# Nanobody substitutions against a Parcubacteria peptidase A2 domain-containing protein

Target sequence: MKRTKWKEYDYKIQAGPGMSWVHRPLIGIEVWTIGGGEKVPILAMIDSGTDGTVFHADIADTLGIDGSRCRPGTLGGIGSLEGFYTNVKIVIPDFNITYEAPVFFGKNLPMDGLLGQATFFPLFKIRFEKAINKFYVTVAV

Starting nanobody, numbered sequentially like the target: QVQLVESGGGLVQAEGSLRLSCLVSGDGFSLYSLGWYRQAPGKQREFVARISYDGSTYYADSVRGRFTISKDNSKKTLYLQMGSLQPEDTAVYYCRLGSSGSYWGQGTQVTVSS

Backbone model:
Amino acid sequence: MKRTKWKEYDYKIQAGPGMSWVHRPLIGIEVWTIGGGEKVPILAMIDSGTDGTVFHADIADTLGIDGSRCRPGTLGGIGSLEGFYTNVKIVIPDFNITYEAPVFFGKNLPMDGLLGQATFFPLFKIRFEKAINKFYVTVAV
Amino acid sequence: QVQLVESGGGLVQAEGSLRLSCLVSGDGFSLYSLGWYRQAPGKQREFVARISYDGSTYYADSVRGRFTISKDNSKKTLYLQMGSLQPEDTAVYYCRLGSSGSYWGQGTQVTVSS
Repeated sequence: MKRTKWKEYDYKIQAGPGMSWVHRPLIGIEVWTIGGGEKVPILAMIDSGTDGTVFHADIADTLGIDGSRCRPGTLGGIGSLEGFYTNVKIVIPDFNITYEAPVFFGKNLPMDGLLGQATFFPLFKIRFEKAINKFYVTVAV
Repeated sequence: QVQLVESGGGLVQAEGSLRLSCLVSGDGFSLYSLGWYRQAPGKQREFVARISYDGSTYYADSVRGRFTISKDNSKKTLYLQMGSLQPEDTAVYYCRLGSSGSYWGQGTQVTVSS
């Protein structure tokens, strides 16, 4: 029997639809170019409703990634979100985990980032307790 | 909805200085990544500077060493201190909430005369 130590997080306030504020399950991550050197820390939402990893295109600008040289695309499900694909390195400092992932950089994403099913969720166990504005994360074993 | 209001632009001589301000409405200001972009006539909007939620700062190569981004969480205000201004810095400067899709300010004009 393995003992699981869960890290506890508060849901954090962020701008939401219309004129409202929402509490979201945000976790701190670092986004790096594959070659290293530059990093950008962001708060990204843990989102079981998203298939992949999606970041705001502003983050690519900050990293010095030239989106015009990347594969263009459009992501449905949040309207018609224009952007581009490229790989990055993602660091999750709270767990000392680093992995490479394909990321869609969306030009009008209404947040810094979404961590979805394909690469993030398999690495972790996640417990959402929205009724008390808490969520819990541990490494999948 | 978040509102962004830029101010502090104007006409300045080369080698001069300006301080831009961006007032951001709403709760959670300290959690946002914030940035400055600029757009010169006939050119695409380009990145100038970013301050991430943890206070880390980033600059485009063209402004590194001359511009300083900062914020005051109690005033919900983002700043850009611009020094050693050159005519090529002439542009409309925009405040950007880095985690929001369409949240841009109206912009503030900076004109640097030779």

All structures and binding effects here are computed predictions, with none measured in a laboratory.

## CDR1 and the target's K12–Q14 strand

Q: Is L31N, in the binder's CDR1, predicted to strengthen its hold on the target?

A: Yes, predicted binding is stronger. L31 lies against target K12, I13 and L43. N31 keeps the K12 contact and forms hydrogen bonds to the I13 backbone and, through its own backbone, to Q14. An amide can pair with exposed strand backbone as leucine's side chain cannot, which may explain the gain. This candidate becomes the reference, the design that is edited next and used for comparison.

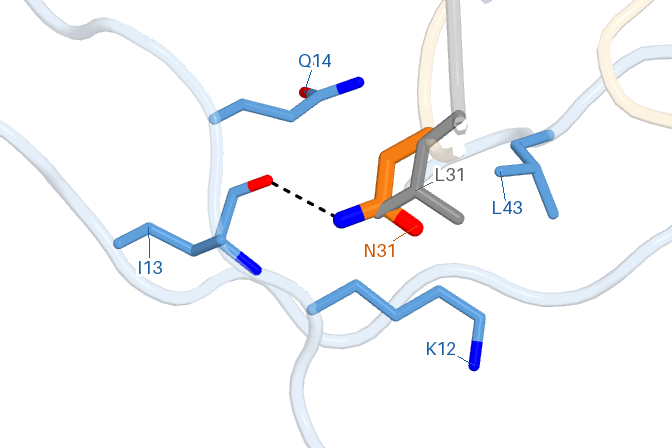
L31N near target K12, I13, Q14 and L43, with the old side chain gray, the new one orange and target residues blue. The close-ups each come from a single predicted structure, whose polar contacts are dashed; the text goes by what most predictions agree on, which may be fewer bonds.

## The binder's loops around the target's P41–L43 strand

Q: Classify the predicted effect of Y53G with S99R on affinity: enhancing, neutral or detrimental?

A: Strongly detrimental, and the binder cannot be placed reliably. In the reference, CDR2's Y53 covers target P41, I42 and L43, while CDR3's S99 hydrogen-bonds to target H56 and D112. Glycine removes a ring from a hydrophobic patch, and arginine adds bulk and charge. Either could be responsible, and neither is kept.

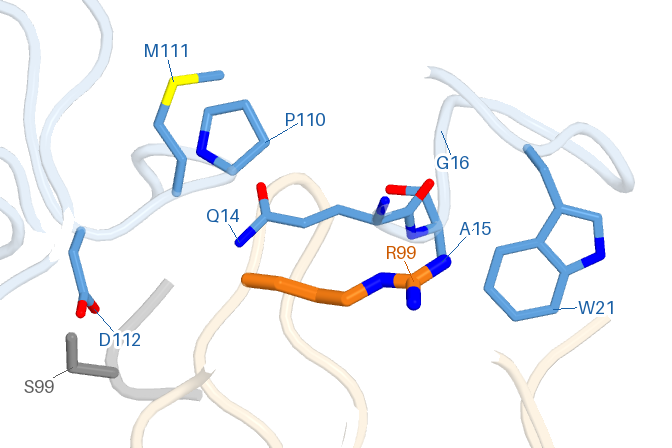
S99R laid onto the earlier pose, near target Q14, A15, W21 and D112.

Q: Any predicted binding benefit from Y53R, D54R and S100G together?

A: None. They are a major predicted liability, leaving no dependable pose. Binder Y53 and D54 both rest on target P41, and S100 meets target P110. Two adjacent positive charges probably suit the nonpolar patch poorly, though the substitutions cannot be separated. The reference stands.

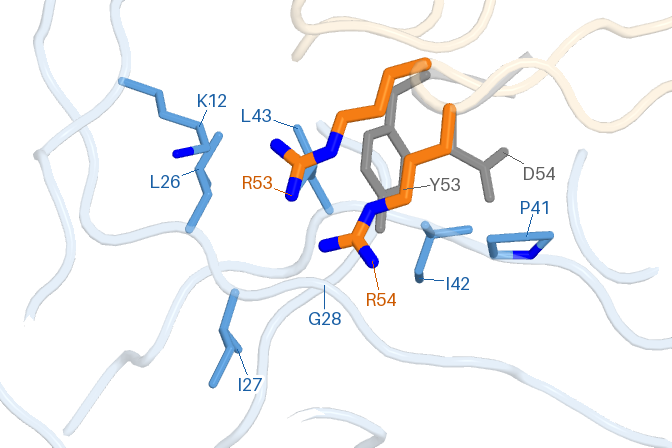
Y53R and D54R laid onto the earlier pose, near target P41, I42 and L43.

Q: Imagine a binder differing from the reference only by G28I, S52R and Y53F. How would its predicted affinity compare?

A: It is far lower, with an uncertain pose, so the candidate is dropped. Binder G28 only grazes target I13, but S52 sits against target P41 and hydrogen-bonds to its backbone. Arginine may be too long for that close fit. Phenylalanine preserves the ring at 53, making it a less obvious suspect.

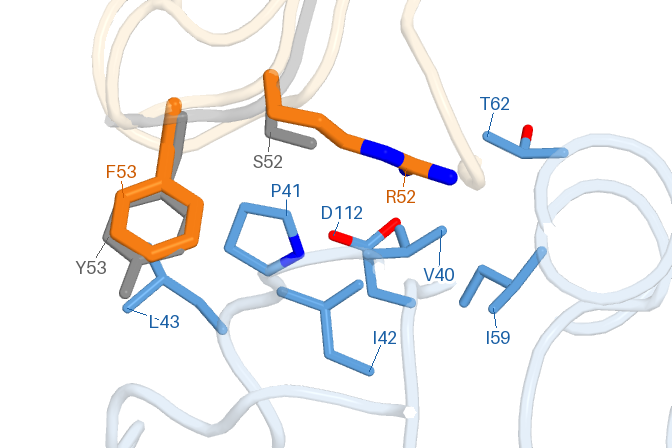
Y53F and S52R near target V40, P41, I42 and L43.

Q: Say we engineer G28M, Y32L and Y53F into the binder. Predicted gain, loss or no real change?

A: A loss, so the reference stays. F53 keeps tyrosine's contacts with target P41, I42 and L43, and M28 reaches target I13 and W21. However, L32 merely brushes W21, whereas Y32 leans on target Q14 and hydrogen-bonds to the A15 backbone. Binder N31 also loses its K12 and Q14 contacts. A loosened CDR1 is a plausible cause.

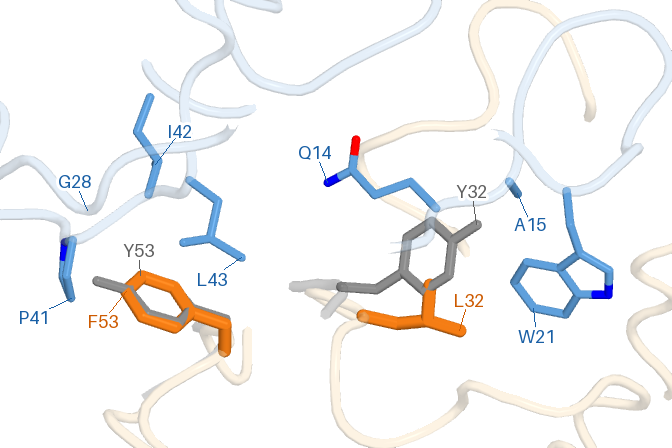
Y53F and Y32L with target Q14, A15, W21 and P41–L43.

Q: Do G26A and Y53R strengthen the binder's modelled grip?

A: No, predicted binding gets much weaker and no reliable pose emerges. Binder G26 hardly meets target W21, so the more evident cost is replacing the ring over target P41–L43 with a charged chain. Alanine could also strain CDR1. Both are discarded.

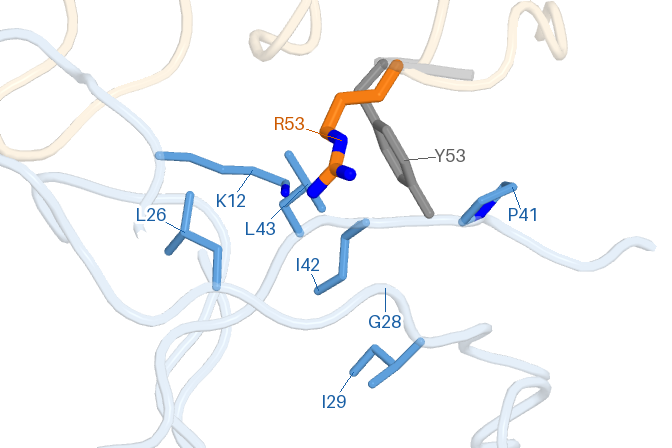
Y53R laid onto the earlier pose, near target P41, I42 and L43.

## CDR3 and the target's L109–D112 loop

Q: Is the computed effect of S99L on affinity enhancing, neutral or detrimental?

A: Neutral. Binder S99 hydrogen-bonds to target D112 and, through its backbone, to H56, while L99 finds no consistent partner. Those bonds apparently contribute little overall, perhaps because water can replace them. The reference keeps serine.

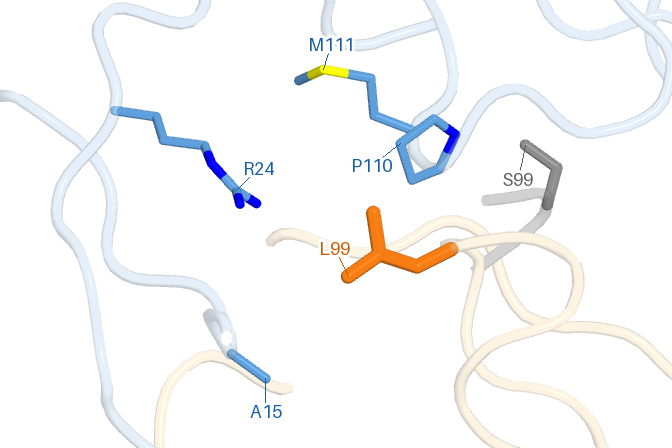
S99L with the old binder laid onto the new pose, near target A15, R24, P110 and M111.

Q: Any predicted benefit from G98A, S100R and Y103E in CDR3?

A: Yes, a large predicted benefit, and this becomes the reference. A98 only skims target H56 and D112. R100 and E103 have no lasting target contacts, giving up those of S100 with target P110 and Y103 with target A15. Framework Y37 does settle against target D58 and D61, but the contacts hardly explain so large a gain. Alanine might stiffen the loop, though no substitution can be credited individually.

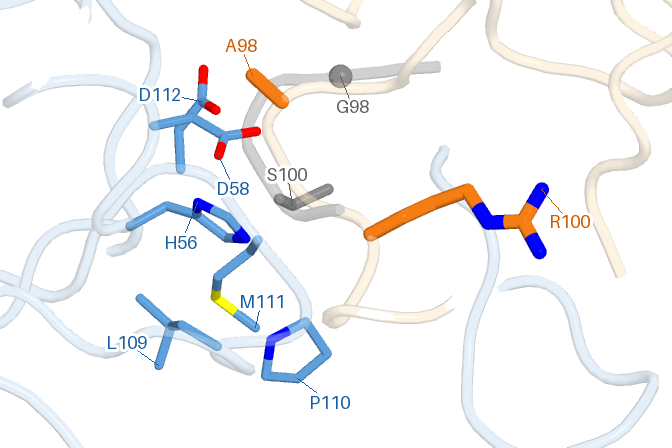
S100R and G98A near target H56, D58 and L109–D112.

## CDR1 and CDR2 across the target's strands

Q: Imagine the reference with G28F, Y53S and R100S. How would predicted affinity compare?

A: It is far lower, and the binder's placement is unreliable. Binder G28 and R100 have little or no target contact, whereas Y53 spans target P41–L43. Serine is probably too small to cover that patch, although the other substitutions could disturb their loops. None is kept.

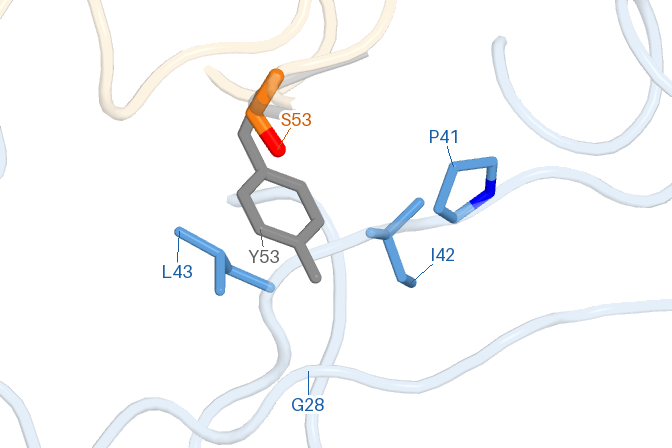
Y53S near target G28, P41, I42 and L43.

Q: Say we introduce Y32N alone. Predicted gain, loss or no real change?

A: A large loss, and Y32 stays. Its contact with target Q14 and hydrogen bond to the A15 backbone dwindle to glancing contacts with N32. Asparagine can hydrogen-bond but presumably lacks the reach and broad face needed here, shortcomings that would also fit the earlier leucine.

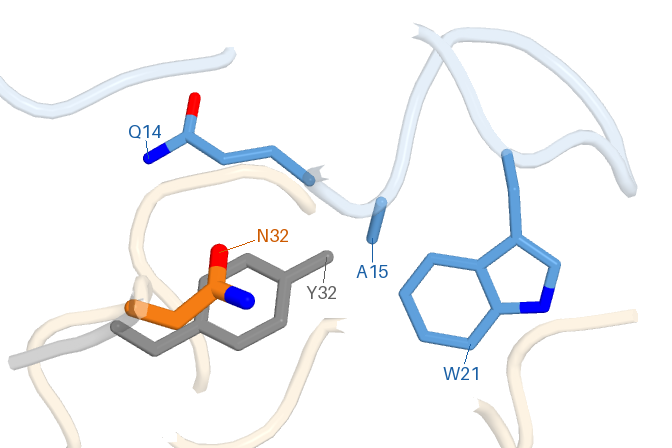
Y32N near target Q14, A15 and W21.

Q: Does R50M, in CDR2, tighten predicted binding?

A: No, it is predicted to be much weaker. Binder R50 lies along target V40 and T62 and forms a salt bridge with D112. M50 retains only the T62 contact. Methionine supplies length without charge, probably leaving the acidic D112 short of a partner. R50 is retained.

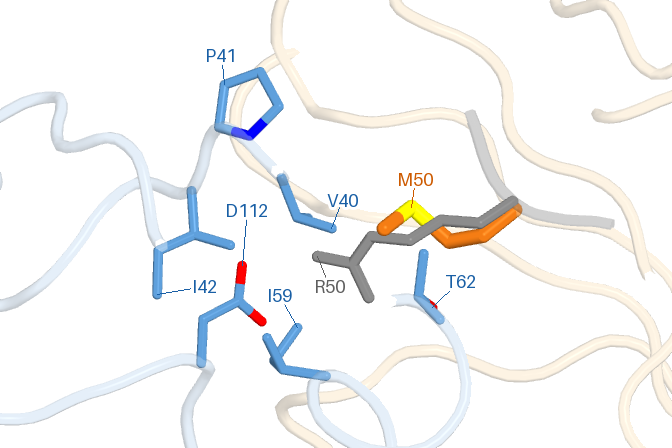
R50M near target V40, T62 and D112.

Q: Classify the modelled effect of G26F, N31Y and S33T on affinity: enhancing, neutral or detrimental?

A: Strongly detrimental, so all are dropped. F26 gains contact with target W21, and T33 keeps serine's hydrogen bond to target D112 while adding one from its backbone. Y31 touches target K12 and L43 but loses asparagine's bonds to I13 and Q14, and binder Y37 fits less closely against target D58 and D61. These losses may outweigh the additions.

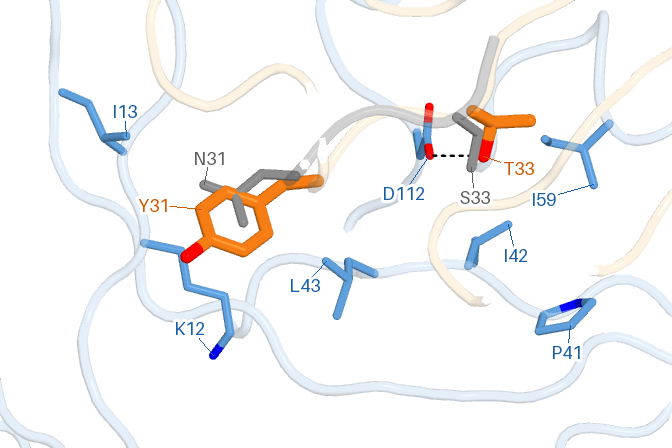
N31Y and S33T near target K12, I13, L43 and D112.

## CDR3 between the target's Q14 and N108

Q: Any predicted binding benefit from S99L with S102D?

A: Yes, a predicted benefit, making this the reference. Binder S99 now only brushes target L109–M111, whereas L99 nestles against target Q14 and A15. S102 hydrogen-bonds to target N108. D102 does so through its backbone and lies against both N108 and K107, whose positive charge may favor aspartate. The gain comes despite lost bonds from binder S33 to D112 and N31 to Q14. S99L was neutral in an earlier background, so the cause could be D102, the pairing or the remodelled loop.

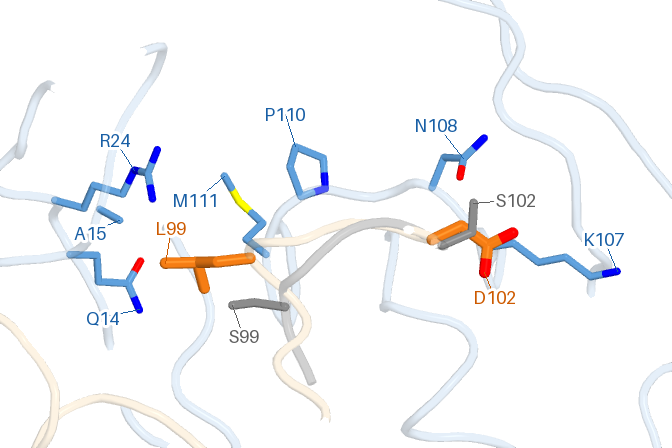
S99L and S102D near target Q14, A15, K107 and N108.

## Binder contacts around the target's P41 and D112

Q: Imagine a binder differing only by S33H. How would its predicted affinity compare?

A: It is far lower, and the reference stands. S33, in CDR1, only grazes target P41 and D112. H33 reaches target I42 and hydrogen-bonds to D112, but the binder shifts, and Y37 loses its close fit with target D58 and its hydrogen bond to D61. The ring probably needs more room than this site offers.

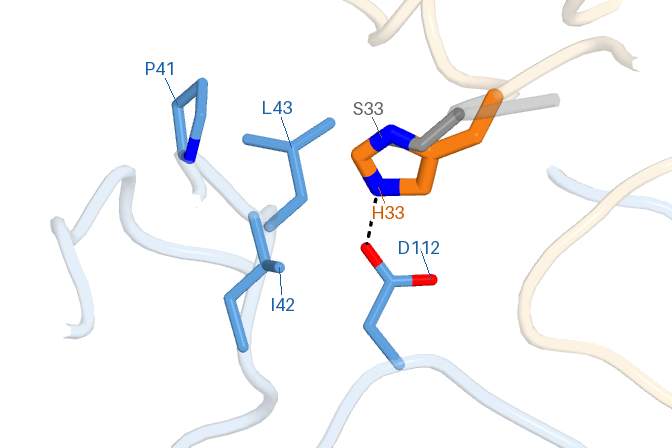
S33H near target P41, I42, L43 and D112.

Q: Say we engineer in S33T and Y58F. Predicted gain, loss or no real change?

A: A large loss, and neither is kept. T33 hydrogen-bonds to target D112, but binder A98 loses contact with M111 and D112. In CDR2, F58 keeps tyrosine's contacts with target K39, V40, P41 and T62 and adds E38, but has no hydroxyl to bond with the K39 backbone. That missing bond, crowding by threonine's methyl group, or both could be responsible.

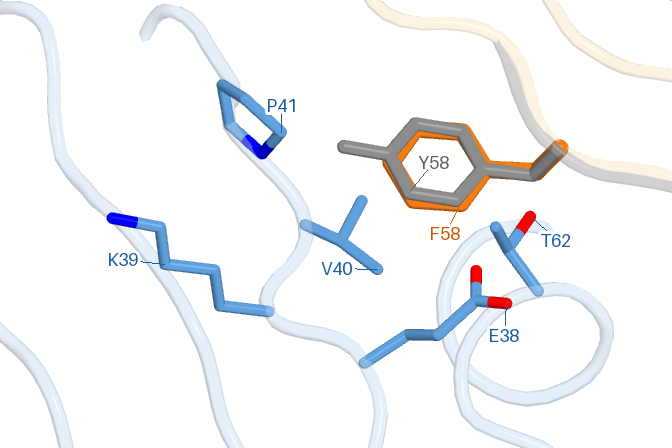
Y58F near target E38, K39, V40, P41 and T62.

## What this target wants from a binder

The best design carries L31N, G98A, S99L, S100R, S102D and Y103E. Its modelled interface is confident, and its predicted binding is far better than the starting nanobody's.

Final sequence: QVQLVESGGGLVQAEGSLRLSCLVSGDGFSNYSLGWYRQAPGKQREFVARISYDGSTYYADSVRGRFTISKDNSKKTLYLQMGSLQPEDTAVYYCRLALRGDEWGQGTQVTVSS

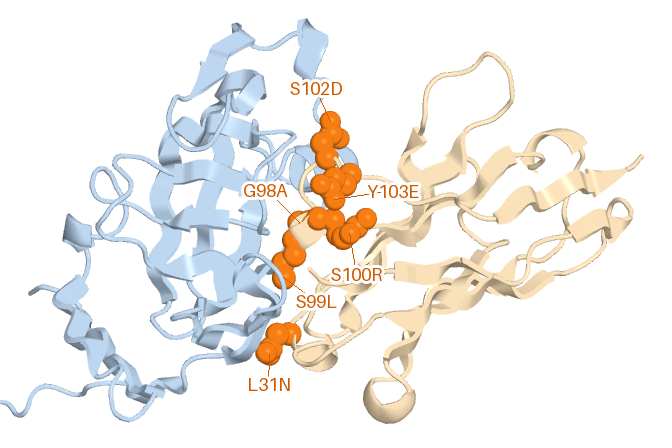
The final complex, with the target pale blue, the binder pale orange and side chains that differ from the start as orange spheres.

The predictions favor hydrogen bonds to the target's exposed backbone: binder N31 to I13, Y32 to A15, S52 to P41 and Y58 to K39. They also favor a positive charge at binder 50, opposite target D112. An aromatic ring at 53 appears to suit the target's P41–L43 patch, although that position is never changed alone. Binder Y37, F47 and R96, all untested, hold the target's D58–T62 helix. In CDR3, the favored combination has A98 beside target H56, M111 and D112, L99 against Q14 and A15, and D102 near K107, with R100 and E103 making no steady contact.

The predictions argue against shortening Y32, removing R50's charge, or enlarging S33 even when that adds a hydrogen bond. More tentatively, they disfavor small or charged residues at 53 and replacing the glycines at 26 and 28.